The target is holo-[acyl-carrier-protein] synthase from unclassified Enterobacteriaceae.

Target sequence: MKIIGIGIDIVEIKRIKKIFYKFKNRFAHKILSINEWNYYIKNNNKHNIYYLAKRFAIKESAVKALHTGFTNGIFFNQFELYSNKNGKPKLKFFNQALNIVNKMQYKNIHISLSDEKKYVCAIVIIEG

Starting minibinder: MSRRERRYKFEARPPSPNPRLTADVVVDEDTGEAIVHVTLTTYDPKTGKRSTKEIVIYLKNGKARIRRL

The predicted pose of the binder on its target:
């Protein structure tokens, strides 16, 4: 096994609340992939803050694991957090983020999210 | 010890002592198995109390098993 990259991030729920209060759907639209956005709009938001906080944290972790940050044409909406049939969280990549991850020729990507009362913690592990 | 290991350490950026999130990784070069130890440390300045929460991620055969401590 080879670890190609690891990214970790921690997001304070209060911070996401403040940003969401100020920018609402503009913030969500910037953060979310097309599929995440369609779900977000359709379901009208009972858990918006956690939905956004989780996606913010995991996507920050992802670009750290890629060694890129949100630079050179890589944006939040090029990443998508979803659950497979077993309920296991997974990441999808689109556009420039997909190009970068494909160049790494990874074997596996593992992710984990932890919901704390005040924080969301995320880790992305890229295995080669 | 004579085991072949590779070690990595990561910290959430920007670095902060409160909250602080770190990941310590050990890869066994012989088996290709890895252990990722994630630590969240928080400090409540009102009470002076520190809290540490940990997860351990075991990577084996392309699978991850998570143990919360």
């Amino acid at each position: 096994m080879k670890i190609i990259g690891i990214g970790i991030d921690i997001v304070e729920i209060k911070r996401i609340k403040k940003i969401f209060y100020k920018f609402k759907n503009r913030f969500a639209h910037k953060i979310l992939s097309i599929n995440e956005w369609n779900y977000y709009i359709k379901n009208n938001n009972k858990h918006n803050i956690y939905y956004l906080a989780k996606r913010f944290a995991i996507k920050e972790s992802a670009v750290k694991a890629l060694h890129t940050g949100f630079t050179n044409g890589i944006f939040f909406n090029q990443f998508e957090l979803y659950s497979n049939k077993n309920g296991k969280p997974k990441l999808k990549f689109f556009n420039q983020a997909l190009n970068i991850v494909n160049k790494m020729q990874y074997k596996n990507i593992h992710i984990s999210l932890s919901d704390e009362k005040k924080y969301v913690c995320a880790i992305v592990i890229i295995e080669g | 010890m004579s085991r072949r290991e590779r070690r990595y350490k990561f910290e959430a950026r920007p670095p902060s002592p409160n909250p602080r999130l770190t990941a310590d990784v050990v890869v066994d070069e012989d088996t290709g198995e890895a252990i990722v130890h994630v630590t969240l440390t928080t400090y409540d300045p009102k009470t002076g109390k520190r809290s540490t929460k940990e997860i351990v991620i075991y990577l084996k055969n392309g699978k991850a098993r998570i143990r919360r401590l």

All structures and effects on binding here are computed predictions, not measurements.

The first variant is A64V, in binder strand 5, where alanine rests against target H110. If A64V goes ahead, the starting design is predicted to remain by far the better binder. The variant has no reliable pose, so any reason is tentative, but a branched side chain may crowd the histidine. A64 stays.

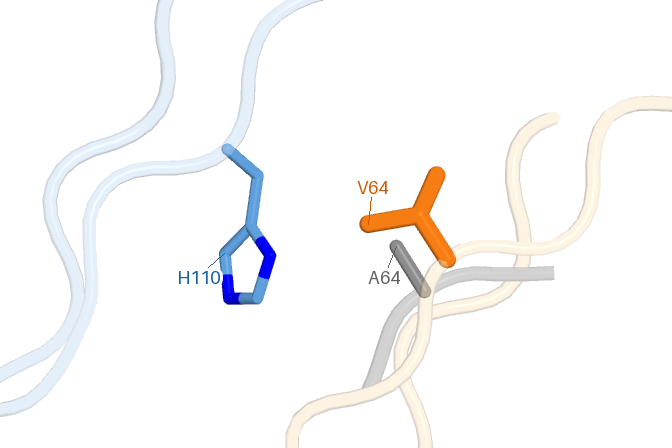
A64V beside target H110, with the old side chain gray, the new one orange and target residues blue. Here and below, any dashes link polar atoms that lie close in one sampled model; the text counts only contacts that most of the models share.

The next variant combines A34S, S51T and A64V. A34, in strand 3, grazes target M1; S51, in strand 4, has no steady partner; A64 meets target H110. Predicted binding under these substitutions is impaired, and none is kept. S34 packs on target I3, V64 retains H110, and T51 stays free. Binder L59 trades target M1 for I3, and binder V25 loses target I6. The setback is smaller than with A64V alone, suggesting some compensation from the other substitutions.

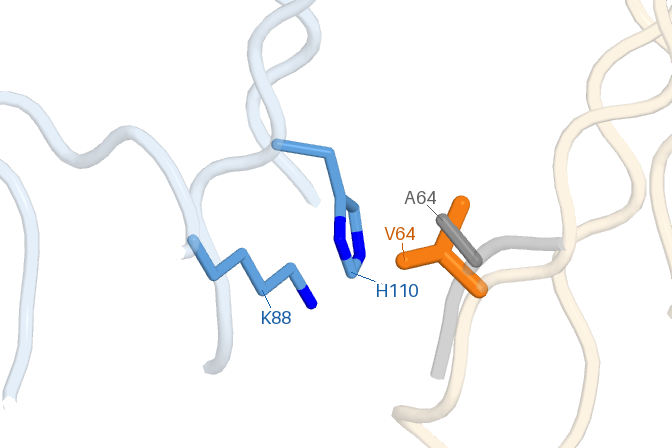
A64V with target K88 and H110.

L21N changes a strand 2 leucine that lies against target I8, D9, I10 and C121. Against the target, the L21N form is predicted to perform far worse than the running best. It cannot be placed with confidence. A polar amide probably suits this largely hydrophobic patch poorly, and leucine is retained.

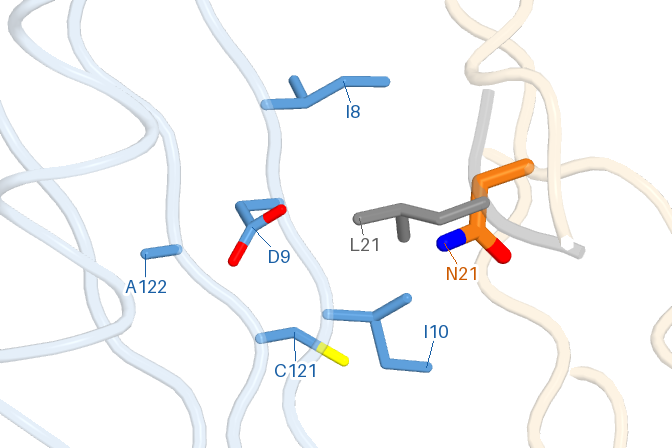
L21N laid onto the earlier pose, with target I8, D9, I10, C121 and A122.

G32L replaces a strand 3 glycine that just brushes target M1. G32L in the binder is expected to lower affinity sharply and is dropped. No dependable pose emerges. So faint a contact does not explain the loss; the binder's fold may need glycine's backbone freedom.

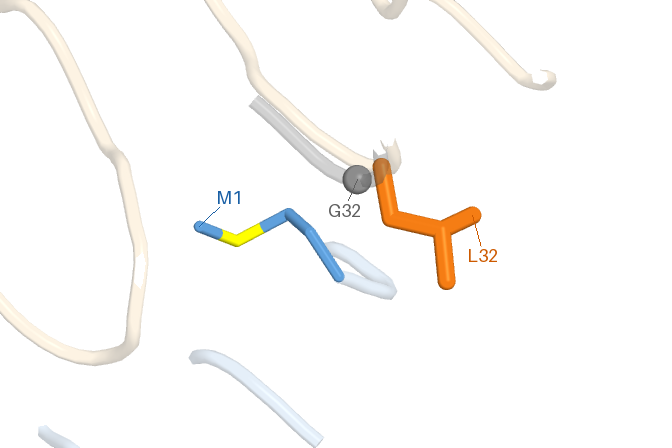
G32L near target M1.

L59V comes with R68Y. L59, in strand 4, packs against target M1, H110 and I125, while R68, in strand 5, skims target L113 and S114. If the pair goes ahead, the running best is predicted to be much the better binder. The variant's placement is uncertain. Lost leucine packing could be responsible, but the effects are not separated, and both substitutions are discarded.

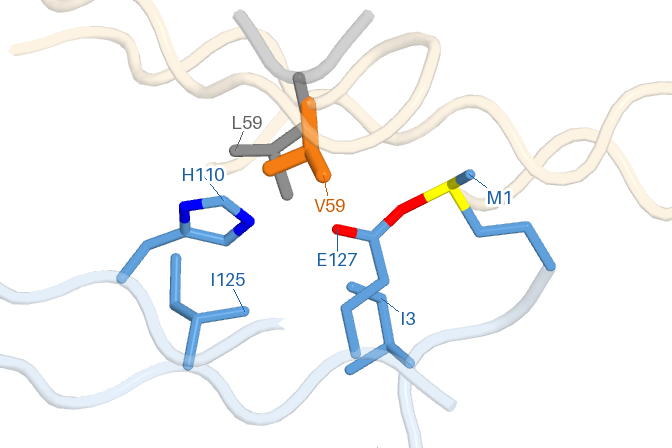
L59V with target M1, I3, H110, I125 and E127.

P14A alters a binder loop proline with no lasting target contact. Modelled binding under P14A is improved, making this the running best. A14 lightly touches target I10. That seems too little to explain the gain, and removing the proline ring may also let the loop settle more favorably.

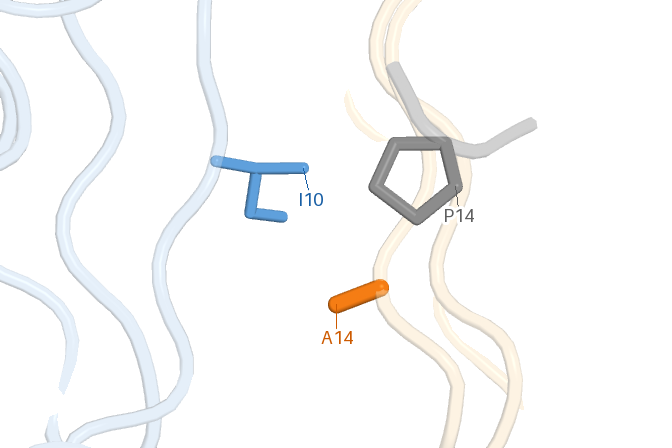
P14A near target I10, with the old binder laid onto the new pose.

F10Y, A12S and A34S arrive together. In strand 1, F10 lies on target I6 and I8, and A12 on target I8 and D9; A34 grazes target M1. This form is predicted to perform better than the running best, and all three carry forward. Y10 and S12 keep the earlier packing, and S12 adds a hydrogen bond to the backbone of target I10. S34 meets target I3, binder L59 again swaps M1 for I3, and binder V25 leaves I6. A small hydroxyl satisfying the target backbone is a plausible benefit, though no substitution is isolated.

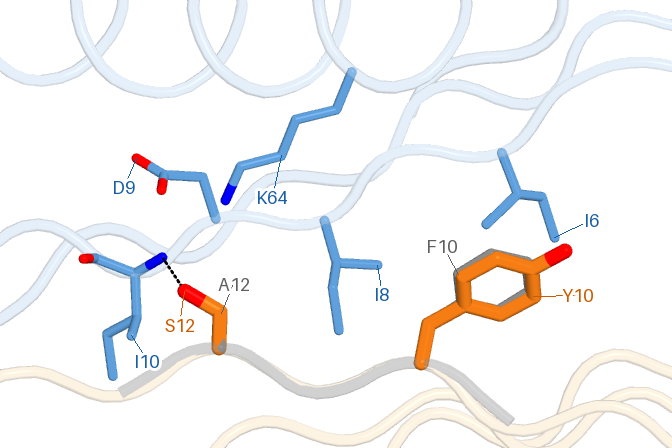
A12S and F10Y with target I6, I8, D9, I10 and K64.

L59V now appears alone, at a leucine contacting target I3, H110 and I125. It is expected to lower affinity and is not kept. V59 gives up those partners for target E127, which also gains a hydrogen bond from the backbone of binder G62. Valine seems too short to span the patch that leucine covers.

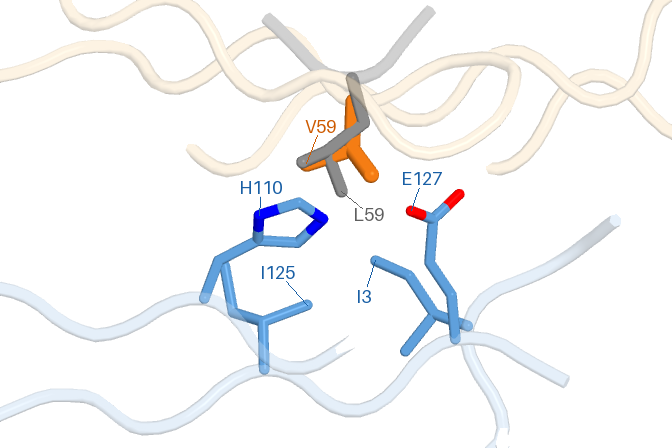
L59V with target I3, H110, I125 and E127.

P19I is paired with A64L. P19, in strand 2, sits against target I10 and Y119, and A64 against target H110. If these go ahead, the running best is predicted to bind far better than the variant, so neither stays. No convincing pose is found. Extra bulk at binder position 64 would fit the A64V result, although P19I may contribute.

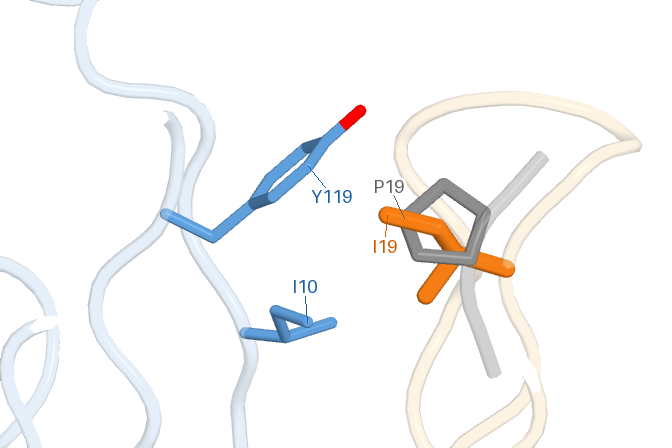
P19I with target I10 and Y119.

E11A and L40M change a strand 1 glutamate that brushes target I8 and a strand 3 leucine packed on target E116 and C121. Computed binding under the pair is severely impaired, and both are dropped. A11 still brushes I8, and M40 adds target I10 to the leucine's partners, but binder S12 loses its hydrogen bond to the I10 backbone. Either substitution might disturb strand 1 enough to outweigh the added packing.

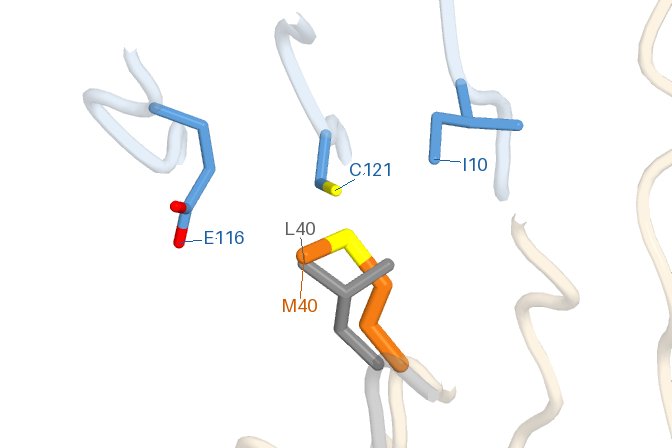
L40M with target I10, E116 and C121.

L59T is combined with I66H. L59 covers target I3, H110 and I125, while I66, in strand 5, only just reaches target S112. Against the target, this form is predicted to perform far worse than the running best and is set aside. Its pose is unresolved. Short, polar threonine probably replaces leucine poorly, though I66H could share the blame.

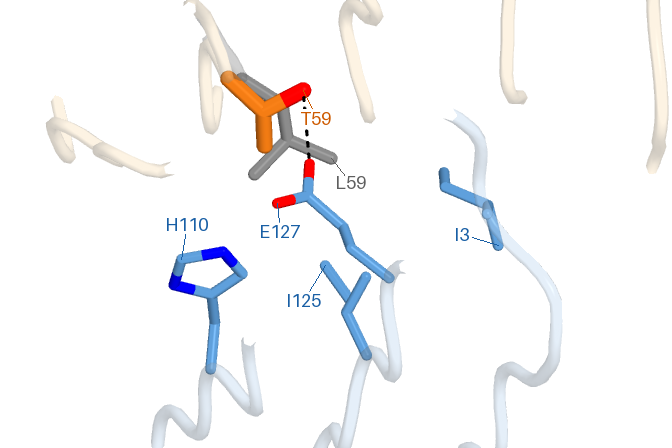
L59T with target I3, H110, I125 and E127.

E11D and L21M follow. E11 skims target I8, and L21 packs on target I8, D9, I10 and C121. Together they are expected to lower affinity greatly, and neither is kept. D11 retains the light touch, and M21 holds all the leucine's partners except D9. Binder S12 loses both target D9 and its bond to the I10 backbone, again suggesting that the seating of strand 1 matters.

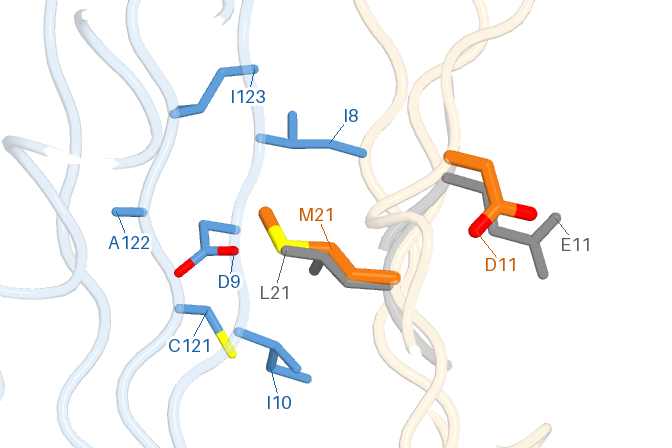
L21M and E11D with target I8, D9, I10, C121, A122 and I123.

K53R and L59M both fall in strand 4, where K53 forms a salt bridge with target E116 and L59 contacts target I3, H110 and I125. If they go ahead, the running best is predicted to remain much the stronger binder, so both are rejected. R53 preserves the bridge and packs on E116, while M59 keeps I3 and I125 but exchanges H110 for target E127. Losing leucine's fit against the histidine is a possible cause, not tested separately here.

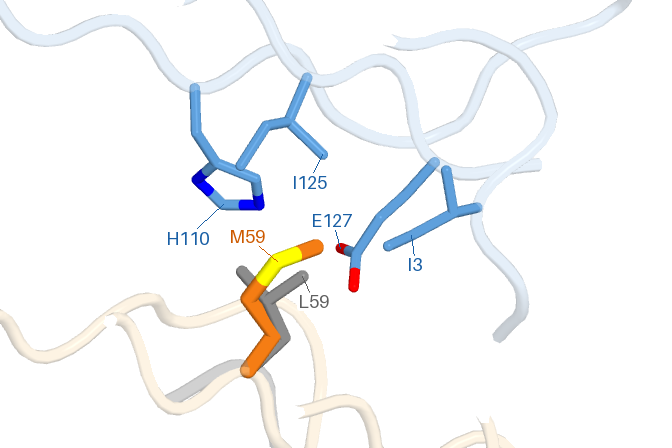
L59M with target I3, H110, I125 and E127.

The next variant carries E11P, A14Q and E33R. E11 grazes target I8, A14 grazes target I10 and Y119, and E33, in strand 3, has no regular partner. Predicted binding under this set is heavily impaired, and it is discarded. No trustworthy pose remains to explain why. Proline lacks a backbone NH and may disrupt strand 1, but the other substitutions cannot be cleared.

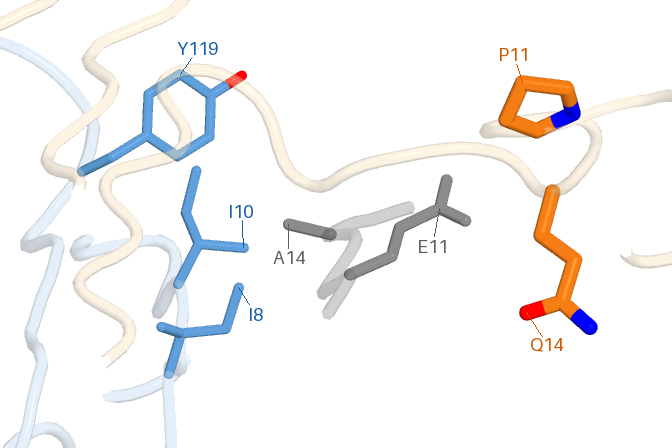
A14Q and E11P laid onto the earlier pose, with target I8, I10 and Y119.

P19A comes with I55K. P19 rests on target I10 and Y119, and I55, in strand 4, has only glancing contact with target S112. This form is predicted to perform better than the running best and replaces it. A19 keeps only Y119, while K55 hydrogen-bonds to target S112 and S114. A long side chain ending in an amine likely suits these hydroxyls better than isoleucine, although the credit belongs to the pair.

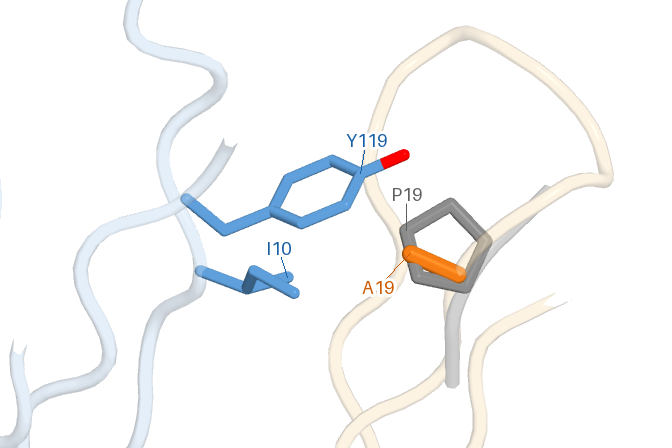
P19A with target I10 and Y119.

P17G changes a binder loop proline that makes no steady contact. P17G is expected to raise affinity for the target and is carried forward. G17 also has no partner, but binder A14 and P15 now pack on target E12, and the backbone of binder S16 hydrogen-bonds to it. Glycine's flexibility probably lets its neighbors approach the target.

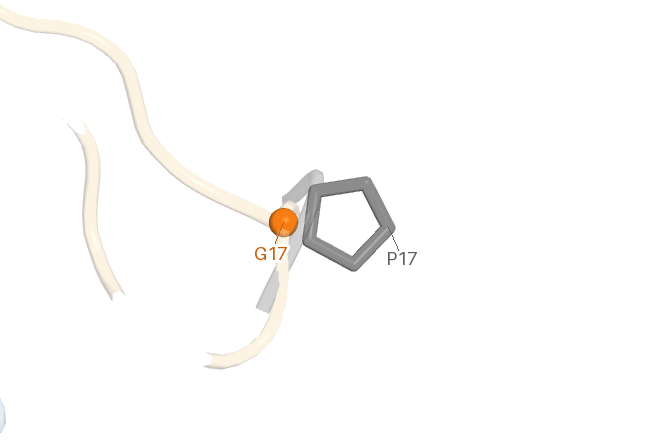
P17G, with no target residue close enough to be drawn.

A19W, G32I and K53N are made together. A19 lies on target Y119, G32 brushes target M1, and K53 packs and forms a salt bridge with target E116. If they go ahead, the running best is predicted to be the far better binder, and none is adopted. The variant has no clear placement. Crowding by tryptophan, loss of glycine's flexibility and loss of the charge pair are all possible causes.

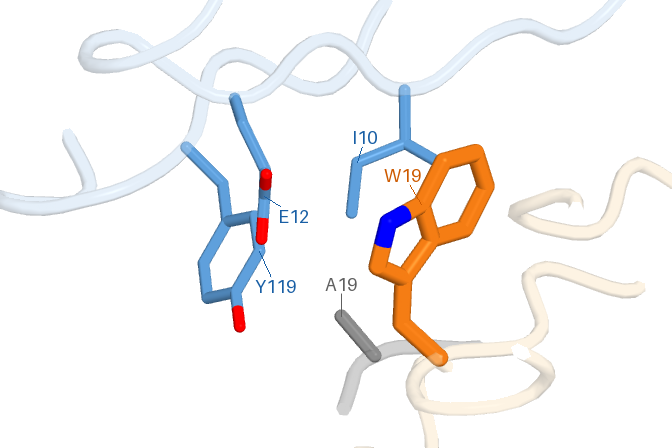
A19W with target I10, E12 and Y119.

The best design overall is the one produced by P17G, which also carries F10Y, A12S, P14A, P19A, A34S and I55K. It is predicted to bind far better than the start, with a confidently modelled interface.

Final sequence: MSRRERRYKYESRAPSGNARLTADVVVDEDTGESIVHVTLTTYDPKTGKRSTKEKVIYLKNGKARIRRL

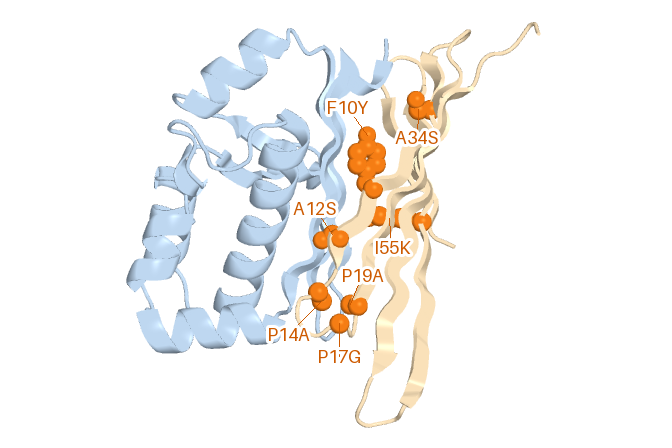
The final complex, with the target pale blue, the binder pale orange and side chains that differ from the start as orange spheres.

The predictions favor a binder whose strands lay well-fitted hydrophobic side chains over the target's isoleucine-rich sheet. Leucine is preferred at binder position 21, against target I8, I10 and C121, and at 59, against target I3, H110 and I125. Binder Y10 covers target I6 and I8, binder L40 meets E116 and C121, and binder I57 covers I123 and I125.

Around this packing, the favored design matches polar groups. Binder S12 bonds to the backbone of target I10, binder K55 bonds to target S112 and S114, and binder K53 and D44 form salt bridges with target E116 and K118, respectively; none of these is tested alone. In the binder loop, alanine at 14 and glycine at 17 are each favored over proline, with glycine apparently bringing the loop onto target E12.

The predictions argue against asparagine at binder position 21, a shorter side chain at 59, and added bulk at G32 or A64. Less certainly, since the evidence comes from combined substitutions, they favor keeping position 19 small and avoiding methionine at 21, 40 or 59, replacements of E11, and changes that cost binder S12 its hydrogen bond.